A nanobody against a Plasmodium dynein light chain

The target was a putative dynein light chain from Plasmodium: MNADNFSLNLKKHMQSLLIRRSDIPYYNQNNIVDIITGVLDKYTDANTNDINVENAIKNIKEILDKTFGTGWICLIGESFSFNISAKENSFLFCFYQGYLAIVVYKC

The starting binder was a nanobody of 117 residues: QVQLQESGGGLVQPGGSLRLSCAASGFTLSSYNHRWYRQAPGEEREFVAFITGKLGITNYADSVKGRFTISRDNGKNTLYLQMNSLKPEDTAVYFCVAKDRGGNLSWGQGTQVTVSS

Backbone model:
Amino acid sequence: MNADNFSLNLKKHMQSLLIRRSDIPYYNQNNIVDIITGVLDKYTDANTNDINVENAIKNIKEILDKTFGTGWICLIGESFSFNISAKENSFLFCFYQGYLAIVVYKC
Amino acid sequence: QVQLQESGGGLVQPGGSLRLSCAASGFTLSSYNHRWYRQAPGEEREFVAFITGKLGITNYADSVKGRFTISRDNGKNTLYLQMNSLKPEDTAVYFCVAKDRGGNLSWGQGTQVTVSS
Repeated sequence: MNADNFSLNLKKHMQSLLIRRSDIPYYNQNNIVDIITGVLDKYTDANTNDINVENAIKNIKEILDKTFGTGWICLIGESFSFNISAKENSFLFCFYQGYLAIVVYKC
Repeated sequence: QVQLQESGGGLVQPGGSLRLSCAASGFTLSSYNHRWYRQAPGEEREFVAFITGKLGITNYADSVKGRFTISRDNGKNTLYLQMNSLKPEDTAVYFCVAKDRGGNLSWGQGTQVTVSS
């Protein structure tokens, strides 16, 4: 095993999801992070690191709607601004791999 | 110390079934997110399935959806991958992986699955 390649891949996984801002109660926050991370890992090409964002958005919304009730919205992108009025206790803004922004919330 | 050991691999004919097991020690399965990955000769590792820690939410690669089922038995601290309707393209070494919320990974050593006539 190439130690440099192994270390680089490990660093990417260690920075896989970082919360920037959230009003989701602590008992649910990790559950939502686990869902977002799992789906993004699923849609990330292990060779190129390209992410199929459109399929990831669809799958995250599907799981959130089934798990926490309908009405979830998911935004993913590298550069955007937002001004959102979300339902209380439903807003999460985070970064995947340090560069990809994810916002999930309920209206 | 987190340790994962896979078992249950082997040779099977197309259309057959196998159940892989991943015994965990040094941690409780429900405290970690778990994945199965696979790697065919000369190819990169490919995502197969995940299960989330507390809620046990499952998801699958499109190539295995409907044929494979990830599950766990918390009483035995063991993760499973039930593989049905196996195809030659499923031939690979299958790895069990645990991922914490900081992104730290623990990999098993892998178990070989060969689907061949």

The site was a mainly helical surface. Target Ile35, Val39, Ile63 and Thr67 formed a largely nonpolar patch, bordered by the charges of Asp34, Asp41 and Lys42. The binder laid its CDR2 loop over the patch and reached the acidic residues from CDR1 and CDR3. Residues are numbered sequentially along each chain, without an antibody numbering scheme. All structures and outcomes were computed, so every statement about binding is a prediction. Each design was made from, and compared with, the best one so far, called the template.

The first design changed binder isoleucine 57 to glutamine. The isoleucine, in CDR2, had rested on target Ile35, Ile63 and Thr67. Predicted binding was far weaker. No reliable complex emerged, plausibly because an amide pays to shed its water and finds little compensation on a nonpolar patch.

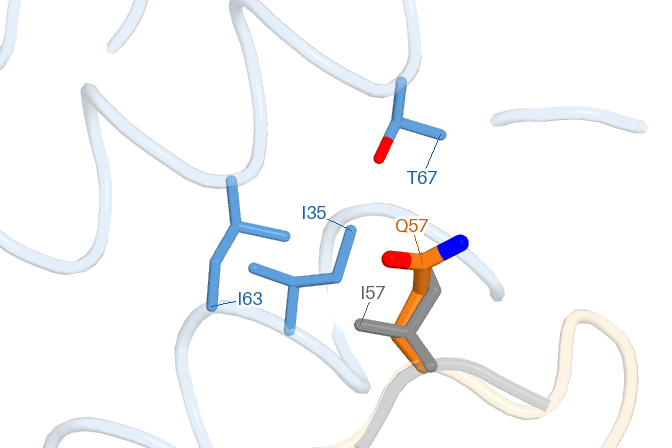
Binder isoleucine 57 to glutamine, with the old side chain in gray, the new in orange, and target Ile35, Ile63 and Thr67 in blue. Dashes in these pictures mark polar contacts in a single prediction; the text follows the consensus of the predictions, so the two can differ.

Nearby in CDR2, threonine 52, which lay against target Asp34, was changed to serine. This design scored far below the template and could not be placed with confidence. Serine keeps the hydroxyl but lacks the methyl group, suggesting that the branched shape of threonine mattered for the fit.

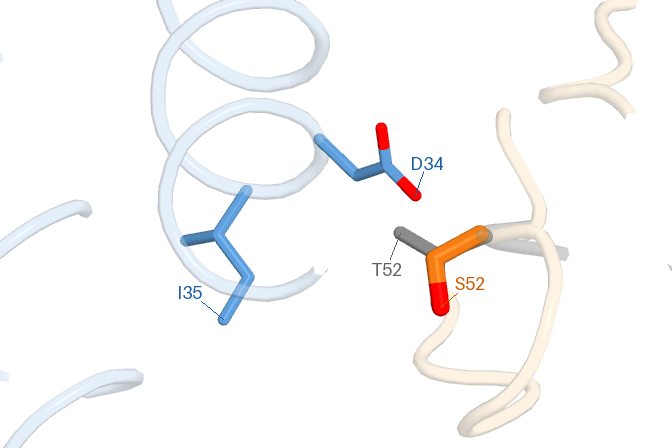
Threonine 52 to serine, beside target Asp34 and Ile35.

In CDR3, binder glycine 102 only grazed target His13. Changing it to tyrosine left predicted binding about the same. The ring brushed target Lys12 and Ser16, while binder Thr52 gained contact with target Ile35. Position 102 appeared to lie at the rim, where added bulk buried little.

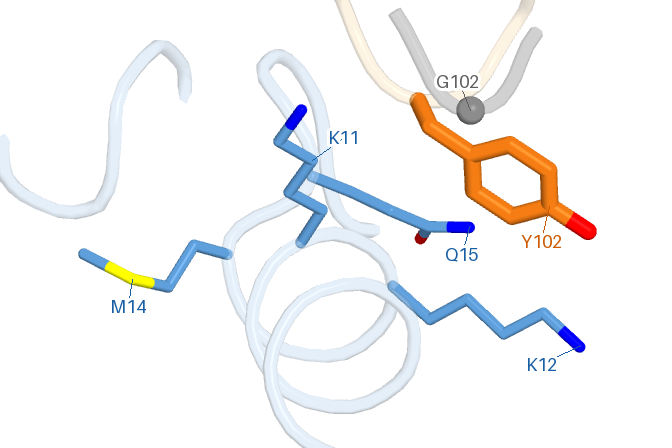
Glycine 102 to tyrosine, with target Lys11, Lys12, Met14 and Gln15.

Binder threonine 52, the neighbor of target Asp34, was next changed to arginine. Predicted binding fell steeply, and the model found no dependable arrangement. Although arginine could in principle pair with the aspartate, the space probably could not hold so long a side chain.

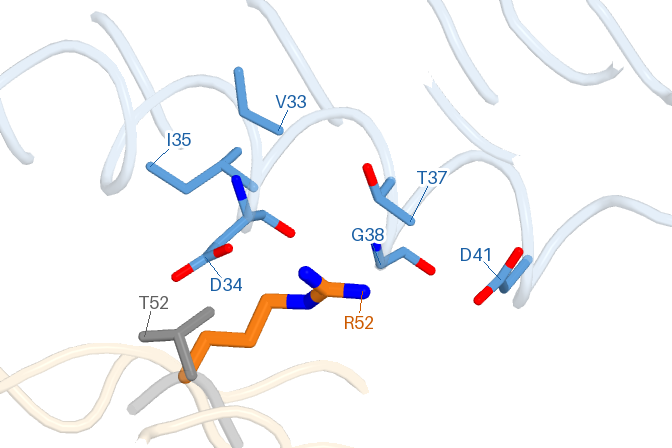
Threonine 52 to arginine, laid onto the template's pose, near target Asp34, Ile35, Thr37 and Gly38.

Another design changed leucine 55 to phenylalanine, at a CDR2 position touching target Asn31 and Phe68. It scored below the template. The ring kept both partners, but binder Ile57 lost contact with target Ile63. The larger side chain may have fitted less comfortably, though the contacts did not settle the cause.

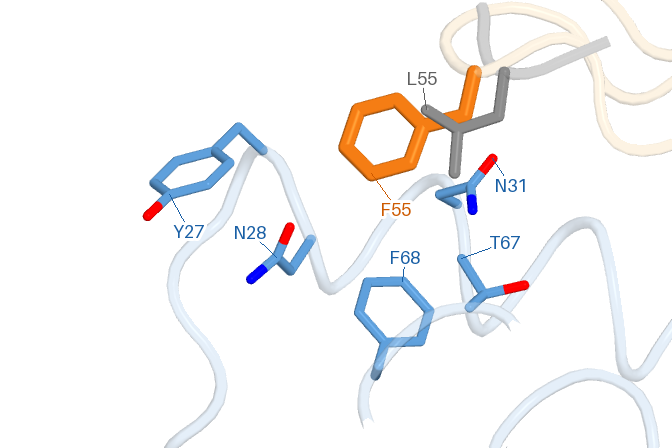
Leucine 55 to phenylalanine, with target Tyr27, Asn31, Thr67 and Phe68.

Binder glycine 102, with its faint contact to target His13, was then changed to glutamine. Predicted binding was essentially unchanged. The glutamine merely skimmed target Ser16, again consistent with an exposed position.

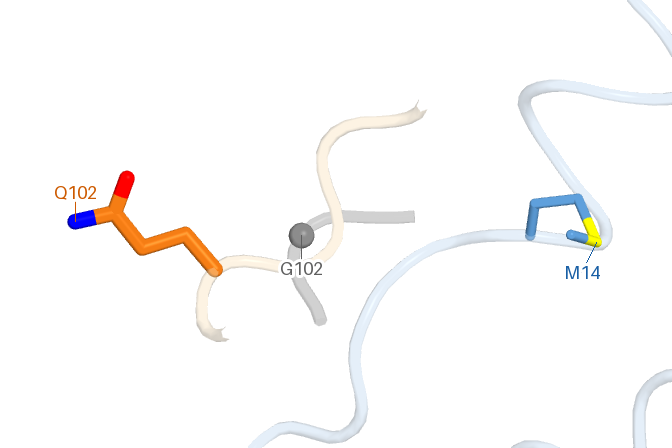
Glycine 102 to glutamine, near target Met14.

The next design combined asparagine 33 to alanine, glycine 53 to alanine and leucine 55 to isoleucine. Binder Asn33, in CDR1, had hydrogen-bonded to target Asp34, Gly53 had scarcely reached that residue, and Leu55 had touched target Asn31 and Phe68. Predicted binding was stronger, and this design became the template. Ala33 gave up its predecessor's hydrogen bond, Ala53 made a backbone hydrogen bond to Asp34, and Ile55 retained Asn31. Binder Thr52 gained target Ile35, and contact with target Ile63 passed from binder Ile57 to binder Asn59. Replacing a flexible glycine may have steadied CDR2, but no single substitution could be credited.

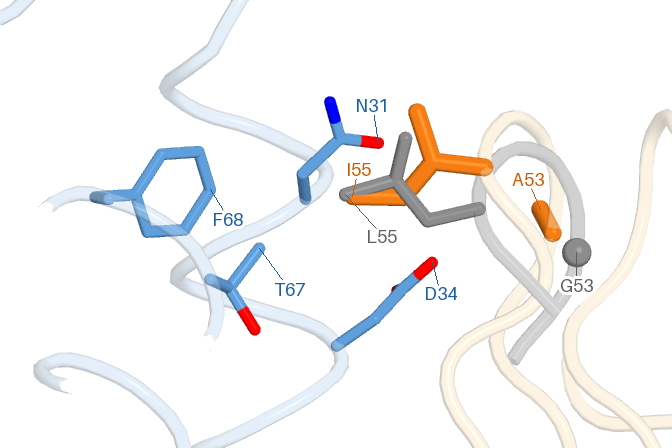
Leucine 55 to isoleucine and glycine 53 to alanine, with target Asn31, Asp34, Thr67 and Phe68.

Binder asparagine 59, which hydrogen-bonded to target Lys42 and touched Ile63, was changed to aspartate. The design scored above the template and replaced it. The aspartate lay against Lys42, formed a salt bridge with it and hydrogen-bonded to the target's own Asn59. In the framework, binder Glu44 gained target Ala46 and Phe47 gained target Asp41, although binder Lys65 came near the like charge of Lys42. Adding a complementary charge with almost no change in shape was the likely benefit.

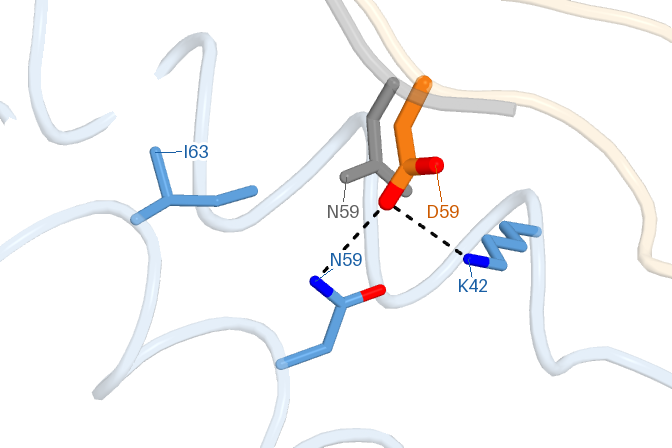
Binder asparagine 59 to aspartate, with target Lys42, Asn59 and Ile63.

That binder aspartate 59, paired with target Lys42 and Asn59, was in turn changed to serine. Predicted binding weakened. Serine still hydrogen-bonded to Lys42 but lost the salt bridge and the link to Asn59, supporting the view that a neutral partner served the lysine less well.

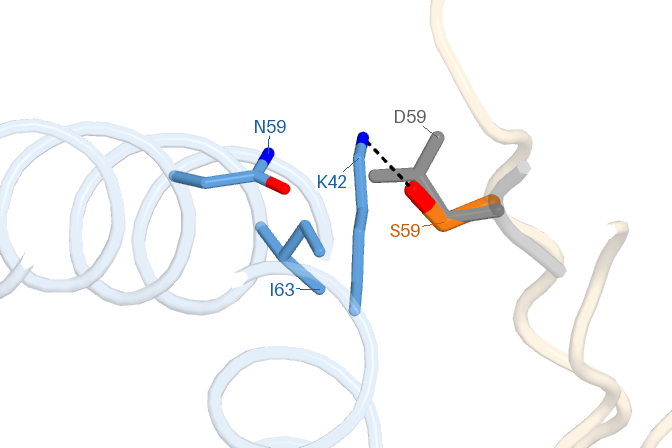
Aspartate 59 to serine, with target Lys42, Asn59 and Ile63.

In CDR3, lysine 99 was changed to serine. The lysine had bridged to target Asp41 in the starting design, but in this template only brushed Thr37. The result scored below the template. Serine made no lasting contact and the binder shifted, its Tyr37 hydrogen-bonding to target Asp41 while its Thr52 left target Ile35. A positive charge near the acidic residues may have helped to orient the binder even without a steady bridge.

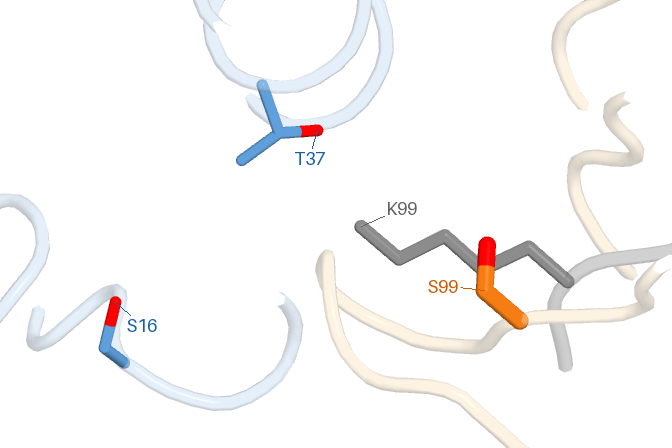
Lysine 99 to serine, with target Ser16 and Thr37.

A further design made three conservative substitutions: arginine 35 to lysine, threonine 52 to serine and isoleucine 57 to valine. Binder Arg35 had bonded to target Thr37 and Asp41, Thr52 had touched Asp34 and Ile35, and Ile57 had also touched Ile35. Predicted binding was much weaker. Lysine kept the Asp41 salt bridge without the Thr37 hydrogen bond, and serine lost Ile35, which valine retained and binder Phe50 now reached. Serine 52 had been costly alone, so the other substitutions could not be judged separately.

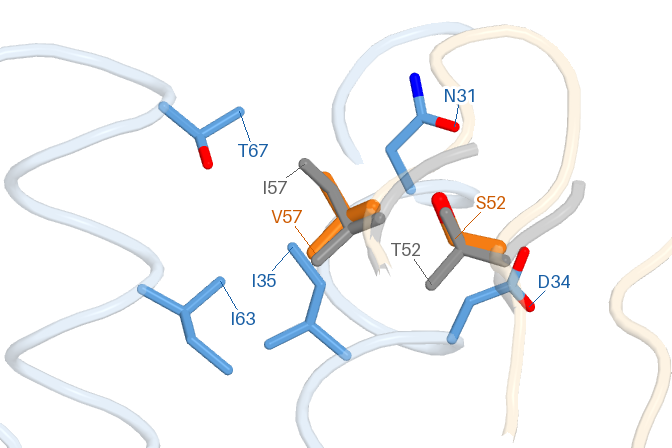
Isoleucine 57 to valine and threonine 52 to serine, with target Asp34, Ile35, Ile63 and Thr67.

Within CDR2, phenylalanine 50 to valine was combined with threonine 52 to asparagine and isoleucine 55 to valine. The original residues had covered target Gly38 and Val39, Asp34 and Ile35, and Asn31, respectively. The design fell far below the template, with no trustworthy placement. Glycine leaves a flat spot on a helix that a ring can cover, and losing that ring along with neighboring nonpolar surface probably undermined the packing.

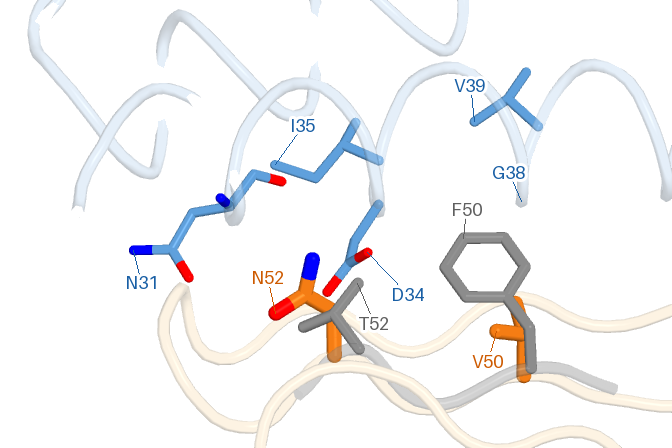
Threonine 52 to asparagine and phenylalanine 50 to valine, laid onto the template's pose, with target Asp34, Ile35, Gly38 and Val39.

Histidine 34 to leucine came together with threonine 52 to serine and aspartate 59 to asparagine. Binder His34 had no persistent target contact, whereas Thr52 met target Asp34 and Ile35, and Asp59 bridged to Lys42. Predicted binding dropped sharply. Leucine made no steady contact either, serine lost Ile35, asparagine offered only hydrogen bonds, and binder Phe50 left target Val39. New contacts, including a salt bridge from binder Asp62 to Lys42, apparently did not make up for the losses.

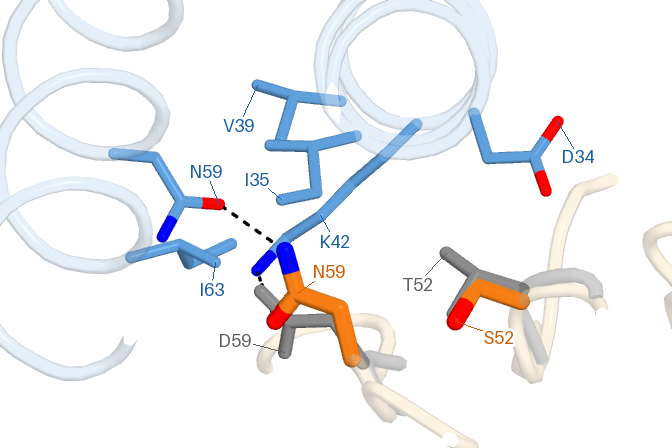
Aspartate 59 to asparagine and threonine 52 to serine, with target Asp34, Ile35, Val39 and Lys42.

Threonine 52 to serine and aspartate 59 to asparagine were also tried with alanine 53 to glycine. These binder positions had supplied packing on target Asp34 and Ile35, the bridge to Lys42 and the backbone bond to Asp34. The design scored far below the template, and its position on the target was uncertain. The substitutions at 52 and 59 had each been the less favored choice alone, leaving the glycine's share unknown.

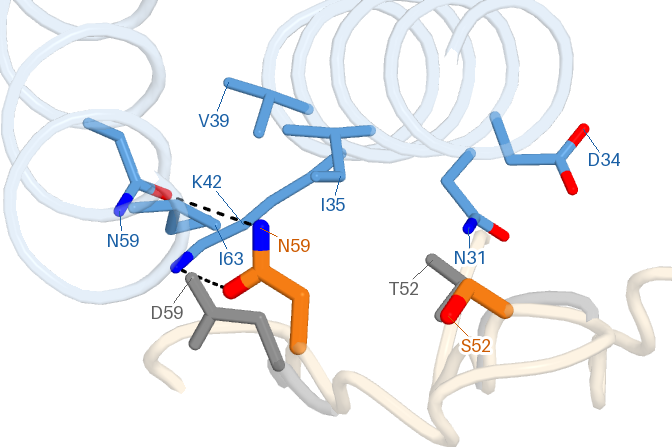
Aspartate 59 to asparagine and threonine 52 to serine, with target Asn31, Asp34, Ile35 and Lys42.

Binder alanine 33, in light contact with target Asp34, was changed to tyrosine. Predicted binding was far weaker. The ring did pack against Asp34, so the contacts alone did not explain the loss. It may have crowded the helix or screened the carboxylate from water.

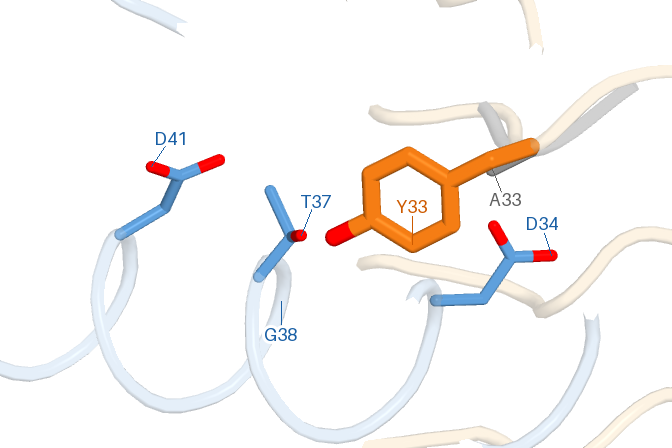
Alanine 33 to tyrosine, with target Asp34, Thr37, Gly38 and Asp41.

In CDR3, glycine 103, which just reached target Ser16, was changed to serine. Predicted binding strengthened, and the substitution was carried into the template. The serine itself only skirted target Gln15 and Ser16, but binder Arg101 gained hydrogen bonds to target Gln29 and Asn30. The benefit was probably indirect, with a less flexible loop presenting the arginine better.

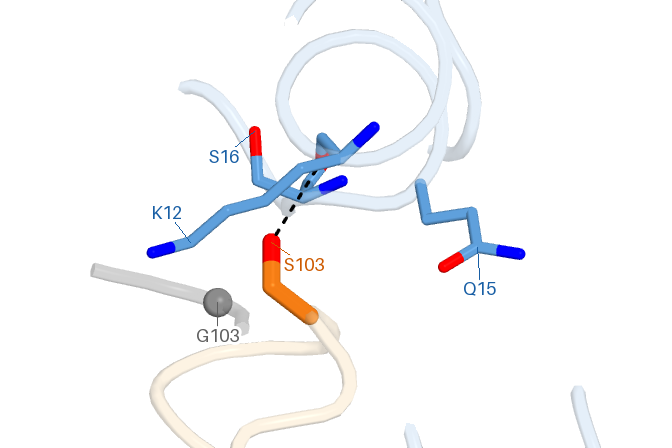
Glycine 103 to serine, with target Lys12, Gln15 and Ser16.

Another design combined threonine 52 to leucine, isoleucine 55 to histidine and lysine 99 to arginine. Binder Thr52 had touched target Asp34 and Ile35, Ile55 had touched Asn31, and Lys99 in this template bridged to Asp41. It scored far below the template. The binder moved, leaving leucine on Ile35, histidine on Thr67, and Arg99 and Arg35 both paired with Asp34. The hydrogen bonds of binder Ala53 and Arg101 disappeared, suggesting that the larger side chains together displaced the loops.

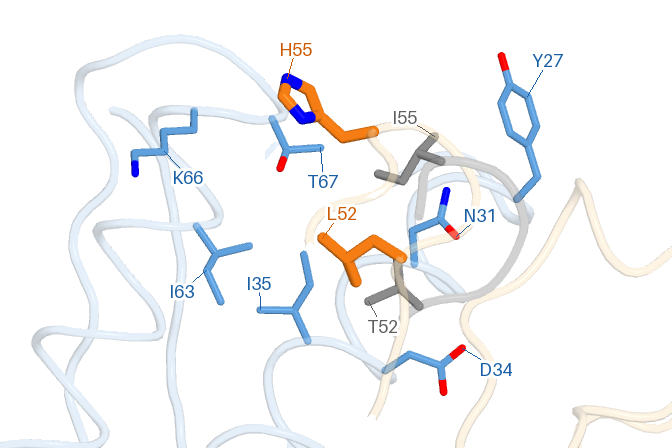
Threonine 52 to leucine and isoleucine 55 to histidine, with target Asn31, Asp34, Ile35 and Thr67.

Arginine 35 to lysine was also combined with phenylalanine 50 to leucine and serine 103 to threonine. Binder Arg35 had engaged target Thr37 and Asp41, Phe50 had covered Gly38 and Val39, and Ser103 had grazed Gln15 and Ser16. Predicted binding was much weaker. Lysine kept only the Asp41 bridge, leucine made slight contact with Asp34 and Gly38, and threonine brushed Ser16. Binder Thr52 gained a hydrogen bond to target Asn31 but lost Ile35, and packing by binder Phe47 and Asp59 diminished. A looser central interface was a likely cause, though no one substitution was isolated.

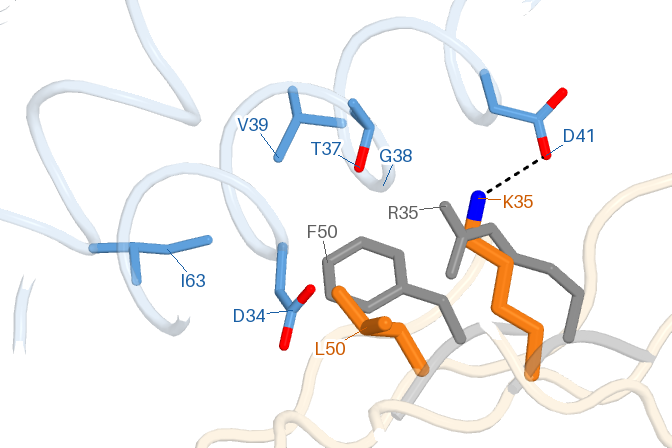
Arginine 35 to lysine and phenylalanine 50 to leucine, with target Thr37, Gly38, Val39 and Asp41.

The best design overall carried Ala33, Ala53, Ile55, Asp59 and Ser103. Its interface was modeled with confidence, and its predicted binding was far stronger than that of the starting nanobody.

Its sequence was: QVQLQESGGGLVQPGGSLRLSCAASGFTLSSYAHRWYRQAPGEEREFVAFITAKIGITDYADSVKGRFTISRDNGKNTLYLQMNSLKPEDTAVYFCVAKDRGSNLSWGQGTQVTVSS

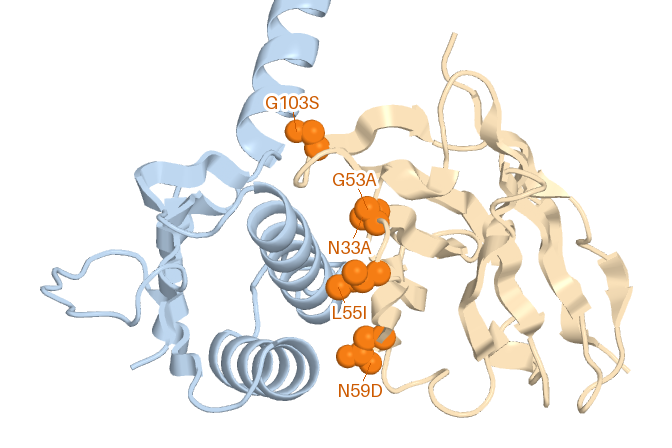
The final complex, with the target in pale blue, the binder in pale orange and the side chains that differ from the start as orange spheres.

Against this target, the predictions favored a closely fitted CDR2 flanked by complementary charges. The fit involved a small, branched threonine at binder position 52 against target Asp34 and Ile35, and a nonpolar isoleucine at 57 beside the hydrophobic patch. Phe50 over target Gly38 and Val39 also appeared worth keeping, although it was changed only in combinations. Ala33, Ala53 and Ile55 were favored as a group, with a backbone bond from Ala53 to target Asp34.

Around this center, the predictions favored aspartate at binder position 59 facing target Lys42, lysine at 99 near target Asp41 and, less certainly, arginine at 35 reaching both Asp41 and Thr37. Serine was preferred to glycine at 103, apparently helping Arg101 reach target Gln29 and Asn30, while position 102 tolerated both replacements tried. The predictions disfavored aromatic bulk at 33 or 55, a polar amide at 57, neutral residues at 59, serine at 99, and either trimming or enlarging Thr52.